# Side-chain substitutions in a minibinder against a Bacteroidales lysozyme

The site on this Bacteroidales lysozyme poses a mixed chemical problem: helical surfaces rich in leucine, valine and methionine lie beside charged and polar side chains. An 83-residue, two-helix minibinder had to cover the nonpolar surface while accommodating the polar groups around it. All structures and outcomes were computed, not measured, with each effect inferred by comparing predicted interfaces.

Target sequence: MRWLLSLVALLTVLVGNASNTGRHRSSLMALDPFERACVLIRHYETLHTPAHWPTIAYGHVVKKGEKYQKRQYSHAEADRILRKDLSTLCAYYRSYGRDSLLLACLAYNVGSGRIRNSALLKKLRSGNRDIQKEYVSFCRYKGKTRKQLYRRRLMELALFFDG

Starting binder sequence: MRRREEEDRRRRDLELIAEVFVEALELLQSRFKRRLRKIARETPDPEEARRRIRKLARFFKERFEELREDKEEVEDELAEESR

Computed backbone of the complex, before any changes:
């Protein structure tokens, strides 16, 4: 029992140090989960430049039939595109209930096609909440595991998955 | 004027992401505490309870450290934006 209290105290100190910037949170504490997801996506994707074409804004890949042009998009334009895309993905995963935003964030980054028929979705549909391994496995880019993507998956789990 | 608006927006975005990292750490702590209490309630064998608690603690410690590193990167960015 004593070693457990020491571990809880250690983790409390780690969280307490992380909360040093929390004094600014009094005006920001009420961010709903969708707003948190937008903030997170803007952080990881950053505003793309025309050199990234056909990817624009905050990571939107231009699809056939869309009328976007190869140019610099403003932050306001990029935010509108992001919010439309994320809302569409949340609706796409609506049947997953409390997990819809998590899946929308993942699909925003990796595409819904990669998630289709995955072990992650099979587990979620069956009510199995032990999905961290499956979720963080979406950390590859061009066949290589990327540490930054792995960390992004962990942040998404922390914010949006209540196991 | 537009330059000042862009600088204000960038500062606000950095403050928001810092708050999101703090929220993530607080959510992880809450989940850790909840699961710790569940082990205590449901695991009568002390040796098995200790094994489960050690596994849980290692998992959460790793998650806290990784998020803390990301938060420090954002805080360093905020300090640069203030200069």
């Amino acid at each position: 029992m004593r070693w457990l209290l020491s571990l809880v105290a250690l983790l409390t100190v780690l969280v307490g140090n992380a909360s040093n910037t929390g004094r600014h949170r009094s005006s920001l504490m009420a961010l709903d989960p969708f707003e948190r997801a937008c903030v997170l996506i803007r952080h990881y994707e950053t505003l793309h430049t025309p050199a990234h074409w056909p990817t624009i804004a905050y990571g939107h890949v231009v699809k056939k039939g869309e009328k976007y042009q190869k140019r610099q998009y403003s932050h306001a334009e990029a935010d509108r595109i992001l919010r439309k895309d994320l809302s569409t993905l949340c609706a796409y995963y609506r049947s997953y209930g409390r997990d819809s935003l998590l899946l929308a964030c993942l699909a925003y980054n990796v595409g819904s096609g990669r998630i289709r028929n995955s072990a992650l979705l099979k587990k979620l549909r069956s009510g199995n909440r032990d999905i961290q391994k499956e979720y963080v496995s979406f950390c590859r880019y061009k066949g290589k595991t990327r540490k930054q993507l792995y960390r992004r998956r962990l942040m998404e789990l922390a914010l949006f998955f209540d196991g | 004027m537009r330059r000042r608006e862009e600088e204000d927006r960038r500062r606000r975005d950095l403050e928001l992401i810092a708050e999101v990292f703090v929220e993530a750490l607080e959510l992880l702590q809450s989940r850790f505490k909840r699961r710790l209490r569940k082990i205590a309630r449901e695991t009568p064998d002390p040796e098995e309870a200790r094994r489960r608690i050690r596994k849980l603690a290692r998992f959460f410690k790793e998650r806290f450290e990784e998020l803390r590193e990301d938060k420090e990167e954002v805080e360093d960015e905020l300090a640069e934006e203030s200069r």

## The target-facing side of helix 1

Step 1 introduced L28K into binder helix 1, where Leu28 rested against target Ala158. The variant ranked worse than the starting design and was dropped. It could not be placed reliably on the target, perhaps because a charged amine is poorly suited to this nonpolar contact.

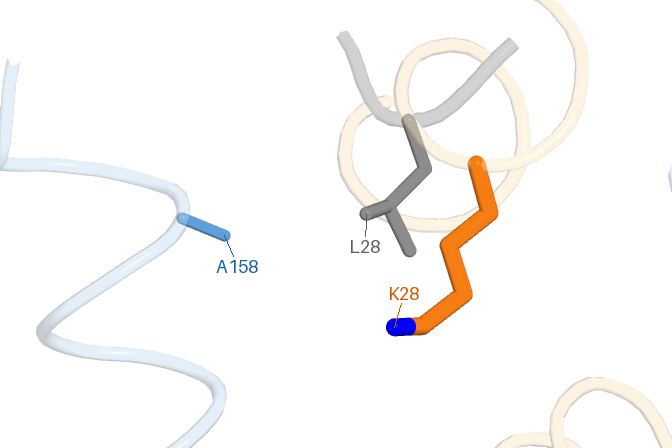
L28K beside target Ala158, with the old side chain in gray, the new one in orange and the target in blue. These views use one predicted model apiece and draw its polar contacts as dashes; the text counts only contacts that most of the models share.

Step 2 paired D13Y with V20F. Binder Asp13 grazed target Arg42, while Val20 lay against target Arg36, Val39 and Leu159. The pair underperformed in silico and was discarded. No dependable binding mode emerged; an aromatic ring may have been too bulky at either position.

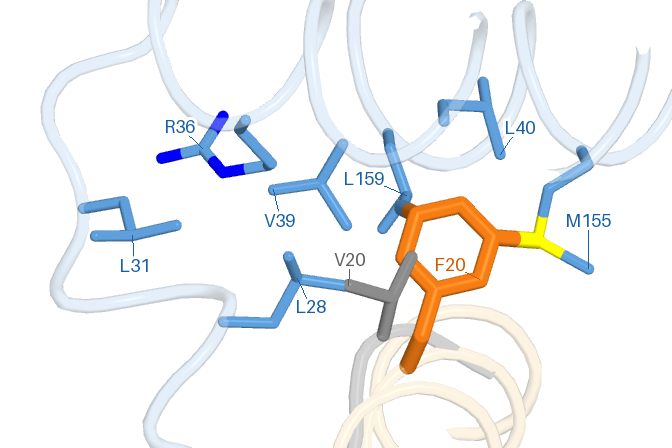
V20F among target Arg36, Val39, Leu40, Met155 and Leu159.

In step 3, E26D and Q29I altered two binder residues touching target Val15. Glu26 also formed a salt bridge with target Arg25, and Gln29 a hydrogen bond with target Thr12. This variant ranked worse, and the starting design was retained. Its placement was uncertain, so the contacts offered no explanation.

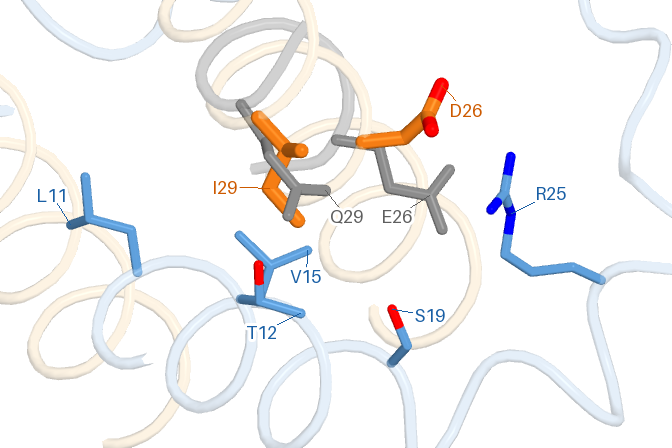
E26D and Q29I, laid onto the earlier pose, near target Thr12, Val15 and Arg25.

Step 4 combined R9Y and D13E. Binder Arg9 touched and hydrogen-bonded to target His75, and Asp13 only skimmed target Arg42. The variant ranked far better and became the working design. Tyr9 stayed against His75 and hydrogen-bonded to target Tyr58, while Glu13, one methylene longer than aspartate, formed a salt bridge with Arg42. Elsewhere, binder Arg31 gained a salt bridge to target Asp162, and Glu66 one to target Arg151. Better anchoring of this end of helix 1 was a plausible cause, although neither substitution could be credited alone.

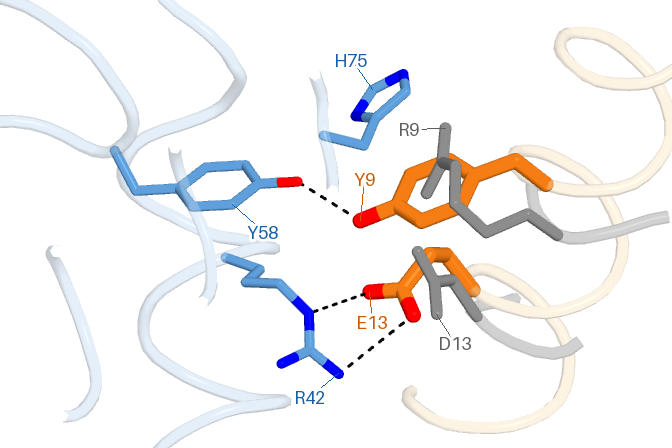
R9Y and D13E with target Arg42, Tyr58 and His75.

## Helix 2 and the surface around target Leu154

Step 5 made E66K and K71S in helix 2. Binder Glu66 formed salt bridges with target Lys147 and Arg151 and lay against Tyr150 and Leu154; Lys71 touched target Ala18. The ranking was essentially unchanged, and neither substitution was kept. Lys66 preserved the Tyr150 and Leu154 contacts without the salt bridges, and Ser71 made no lasting contact. The aliphatic part of residue 66 may have mattered more than its charge.

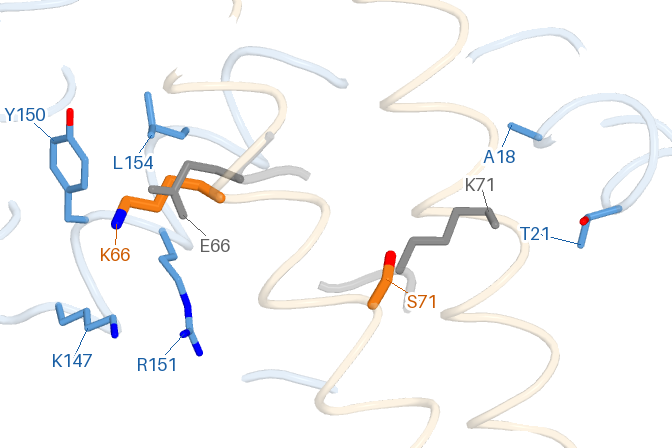
E66K and K71S with target Ala18, Lys147, Tyr150, Arg151 and Leu154.

Step 6 applied R31S and F64I. Binder Arg31 touched target Ala158, hydrogen-bonded to the backbone of Ala158 and Phe161, and paired with Asp162; Phe64 contacted target Leu11. The variant ranked far worse and was rejected. Ile64 still met Leu11, but Ser31 hydrogen-bonded to target Gln132 instead. The binder shifted, losing the Tyr9 hydrogen bond and the Glu13 contact with Arg42. Serine cannot reproduce arginine's reach or charge, which made position 31 the likelier cause.

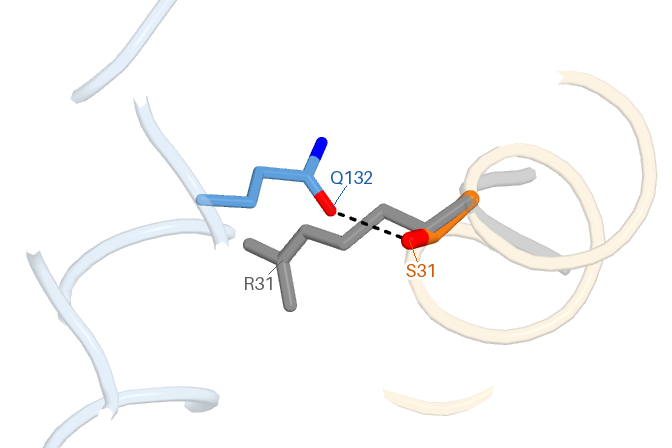
R31S near target Gln132, with the old binder laid onto the new pose.

R63V and E75S followed in step 7. Binder Arg63 hydrogen-bonded to target Gln132 and leaned on Leu154, whereas Glu75 brushed target Thr21. The variant performed on a par with the working design and was not adopted. Val63 kept the Leu154 contact and Ser75 had no persistent partner. The binder shifted and Arg31 lost its salt bridge, suggesting that neither this pairing nor the Gln132 hydrogen bond was essential.

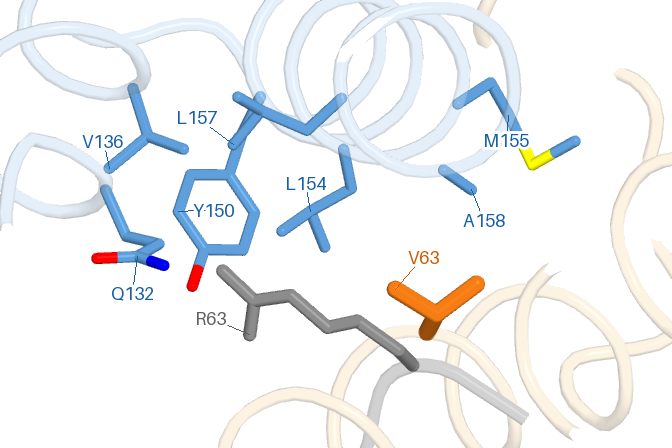
R63V with target Gln132, Tyr150, Leu154 and Ala158.

Step 8 joined R63I, again at the Gln132 and Leu154 contact, to E73K, where binder Glu73 formed a salt bridge with target Arg151. The ranking hardly moved, so the working design stood. Ile63 remained against Leu154, and Lys73 put a positive charge close to Arg151. Solvent may have screened this repulsion.

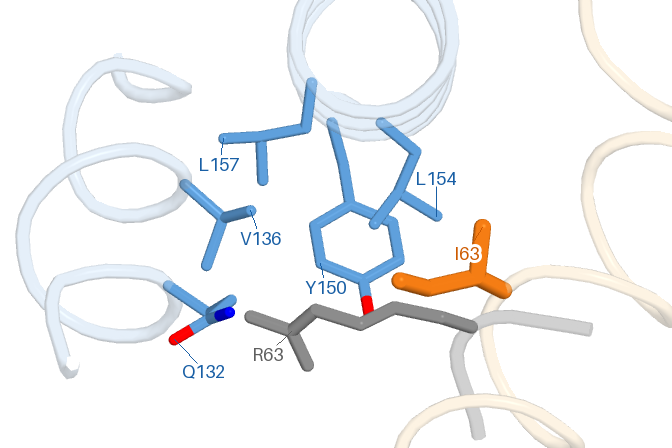
R63I with target Gln132, Val136, Tyr150 and Leu154.

## The central contacts and the exposed rim

Step 9 introduced V20L alone, where binder Val20 touched target Val39 and Leu159. It outperformed the working design in silico by a wide margin and was carried forward. Leu20 contacted target Arg36 and Val39, and binder Asp70 gained a hydrogen bond to target Tyr44. Leucine reaches farther than valine, is more flexible than phenylalanine and favors helices, so it probably fitted this largely nonpolar patch better.

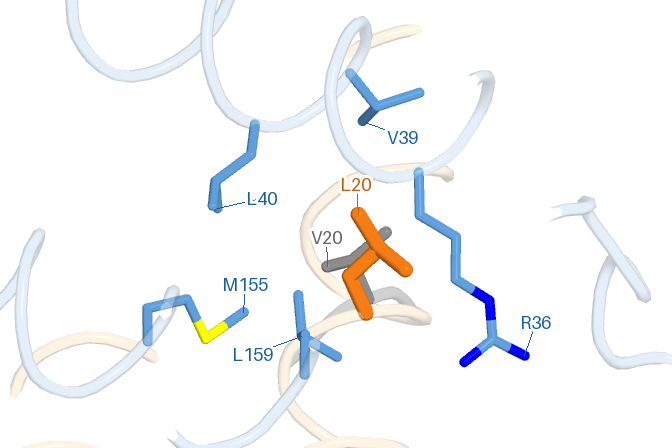
V20L among target Arg36, Val39, Leu40, Met155 and Leu159.

Step 10 made E15Q and S82K at binder positions with no sustained target contact. The variant ranked about the same and was set aside. Neither new side chain engaged the target, consistent with both lying outside the interface.

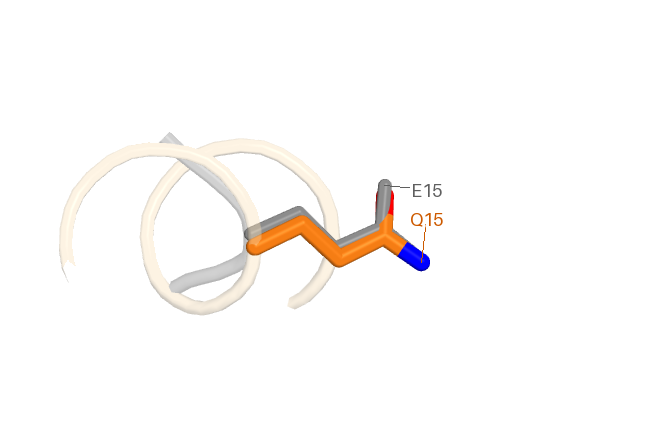
E15Q, with no target residue close enough to be drawn.

Step 11 combined L28V and R31V. Both original binder residues touched target Ala158, and Arg31 also held its backbone hydrogen bonds and the Asp162 salt bridge. The pair underperformed severely in silico and was dropped. No reliable arrangement of the complex was found. Valine is shorter than either residue and has no side-chain hydrogen-bond donor, so this region may have lost its anchoring.

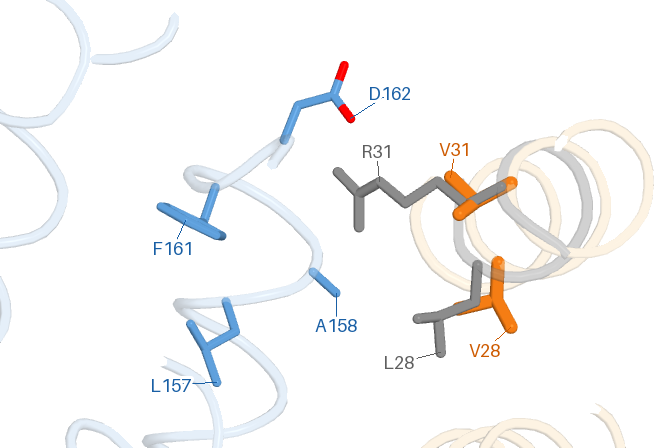
L28V and R31V, laid onto the earlier pose, near target Leu157, Ala158, Phe161 and Asp162.

In step 12, K61R accompanied L67K. Binder Lys61 had no regular partner, while Leu67 sat against target Leu154 and Met155. This variant ranked far worse and was not kept. Neither new residue held a target contact, the binder moved, and Arg31 lost its side-chain contacts with Ala158 and Asp162. Since K61R was conservative, placing a charge on the nonpolar patch at position 67 was the more probable cause.

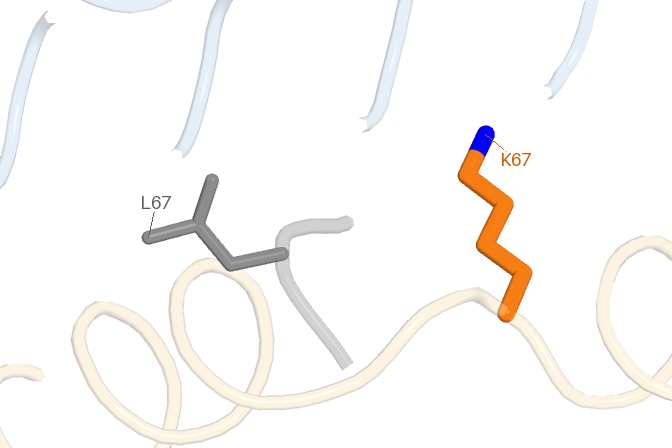
L67K, with the old binder laid onto the new pose and no target residue close enough to be drawn.

## The surfaces near target Arg151 and Val15

Step 13 paired E15Q with D70A. Binder Glu15 lay away from the target, whereas Asp70 hydrogen-bonded to target Tyr44 and formed a salt bridge with Arg151. The variant ranked better, and both substitutions entered the working design. Gln15 still had no partner, Ala70 touched Arg151, and binder Leu20 gained contacts with target Leu40, Met155 and Leu159. Because E15Q had accompanied no change in step 10, D70A was the likelier contributor. A small, helix-favoring residue may have let the nonpolar surfaces settle together.

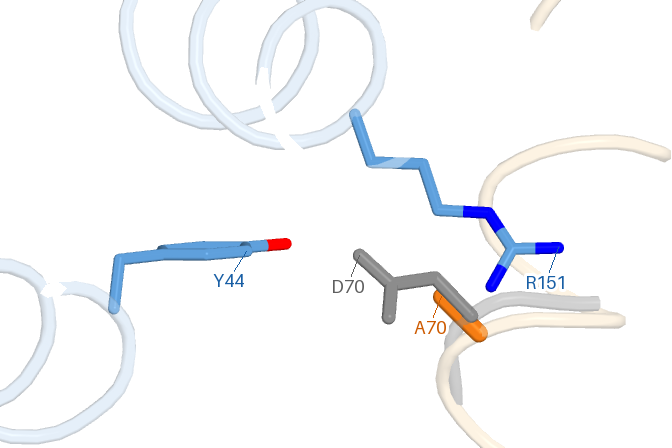
D70A beside target Tyr44 and Arg151.

Step 14 introduced E26W, where binder Glu26 hydrogen-bonded to target Ser19 and formed a salt bridge with Arg25. The ranking held level, and Glu26 was retained. Trp26 lay against target Val15, while binder Glu23 picked up a salt bridge to Arg25, possibly offsetting the loss.

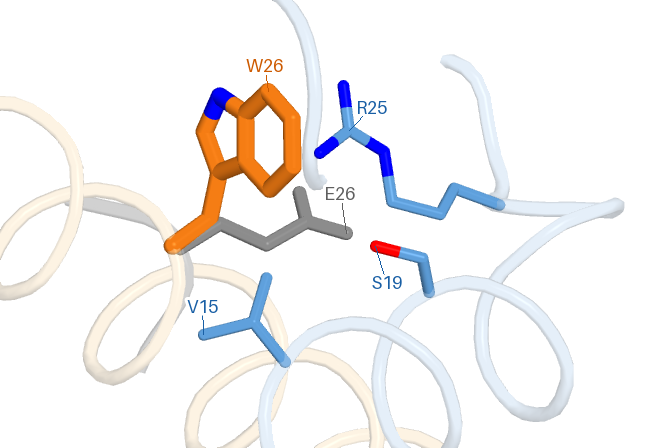
E26W with target Val15, Ser19 and Arg25.

Step 15 brought together Q29I and F64I. Binder Gln29 hydrogen-bonded to target Thr12 and touched Val15, and Phe64 covered target Leu11, Leu14 and Val15. The pair was comparable to the working design and was not carried forward. Both isoleucines contacted Leu11, and Ile29 also met Val15, apparently preserving enough nonpolar cover. This tolerance pointed toward E26D in step 3 and R31S in step 6 as the damaging substitutions, although the backgrounds differed.

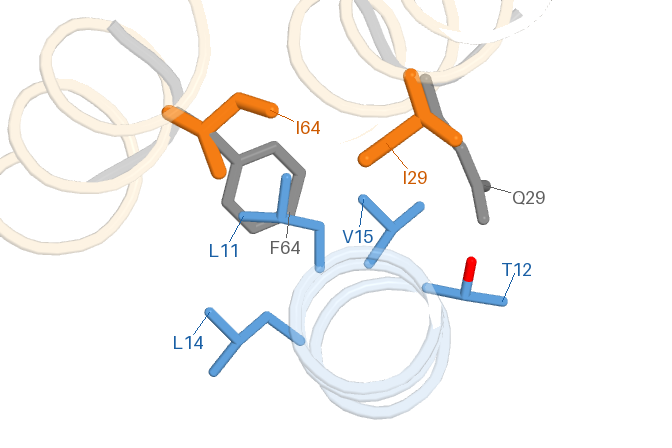
Q29I and F64I with target Leu11, Thr12, Leu14 and Val15.

Step 16 made E66Y and L67Y. Binder Glu66 touched target Tyr150 and Leu154 and paired with Arg151, while Leu67 contacted Leu154 and Met155. The variant ranked far worse and was discarded. Tyr66 kept only Leu154; Tyr67 retained leucine's partners, reached target Ala158 and hydrogen-bonded to the Leu154 backbone. However, binder Leu20 lost target Leu40 and Met155, and binder Leu28 lost Ala158. The added bulk may have pried helix 1 from its nonpolar contacts.

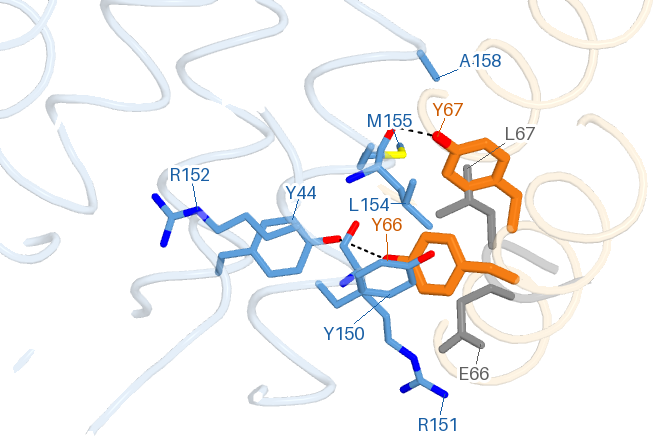
E66Y and L67Y with target Tyr150, Arg151, Leu154, Met155 and Ala158.

## What the target asks of a binder

The best design came from step 13 and carried R9Y, D13E, E15Q, V20L and D70A. It ranked far better than the starting design, and its interface was predicted with confidence.

Final binder sequence: MRRREEEDYRRRELQLIAELFVEALELLQSRFKRRLRKIARETPDPEEARRRIRKLARFFKERFEELREAKEEVEDELAEESR

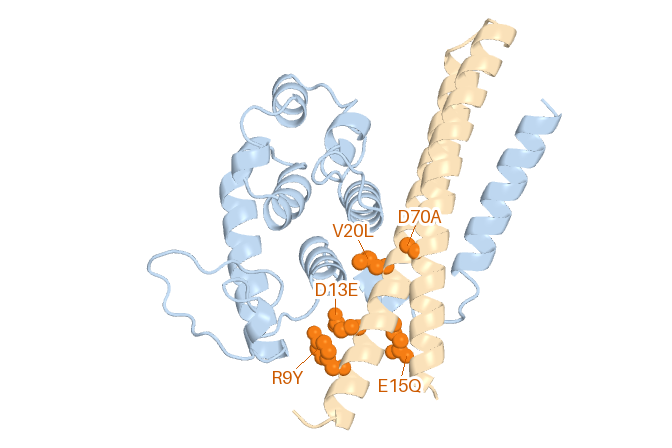
The final complex, with the target in pale blue, the binder in pale orange and side chains that differ from the start as orange spheres.

The predictions favored a nonpolar center built from binder leucines: Leu20 against target Val39, Leu40, Met155 and Leu159, Leu28 against Ala158, and Leu67 against Leu154 and Met155. Around it, they favored polar side chains with enough reach, namely Tyr9 and Glu13 together toward target Tyr58, His75 and Arg42, and Arg31 toward the backbone of Ala158 and Phe161. Alanine appeared preferable to aspartate at binder position 70, despite the lost salt bridge. Binder positions 29, 63 and 64 accepted isoleucine, and charge reversal at 66 or 73 was tolerated.

The predictions disfavored lysine at binder position 28. On evidence from paired substitutions only, they also argued against lysine at 67, short side chains at 31, aspartate at 26, and aromatic pairs at 13 and 20 or at 66 and 67.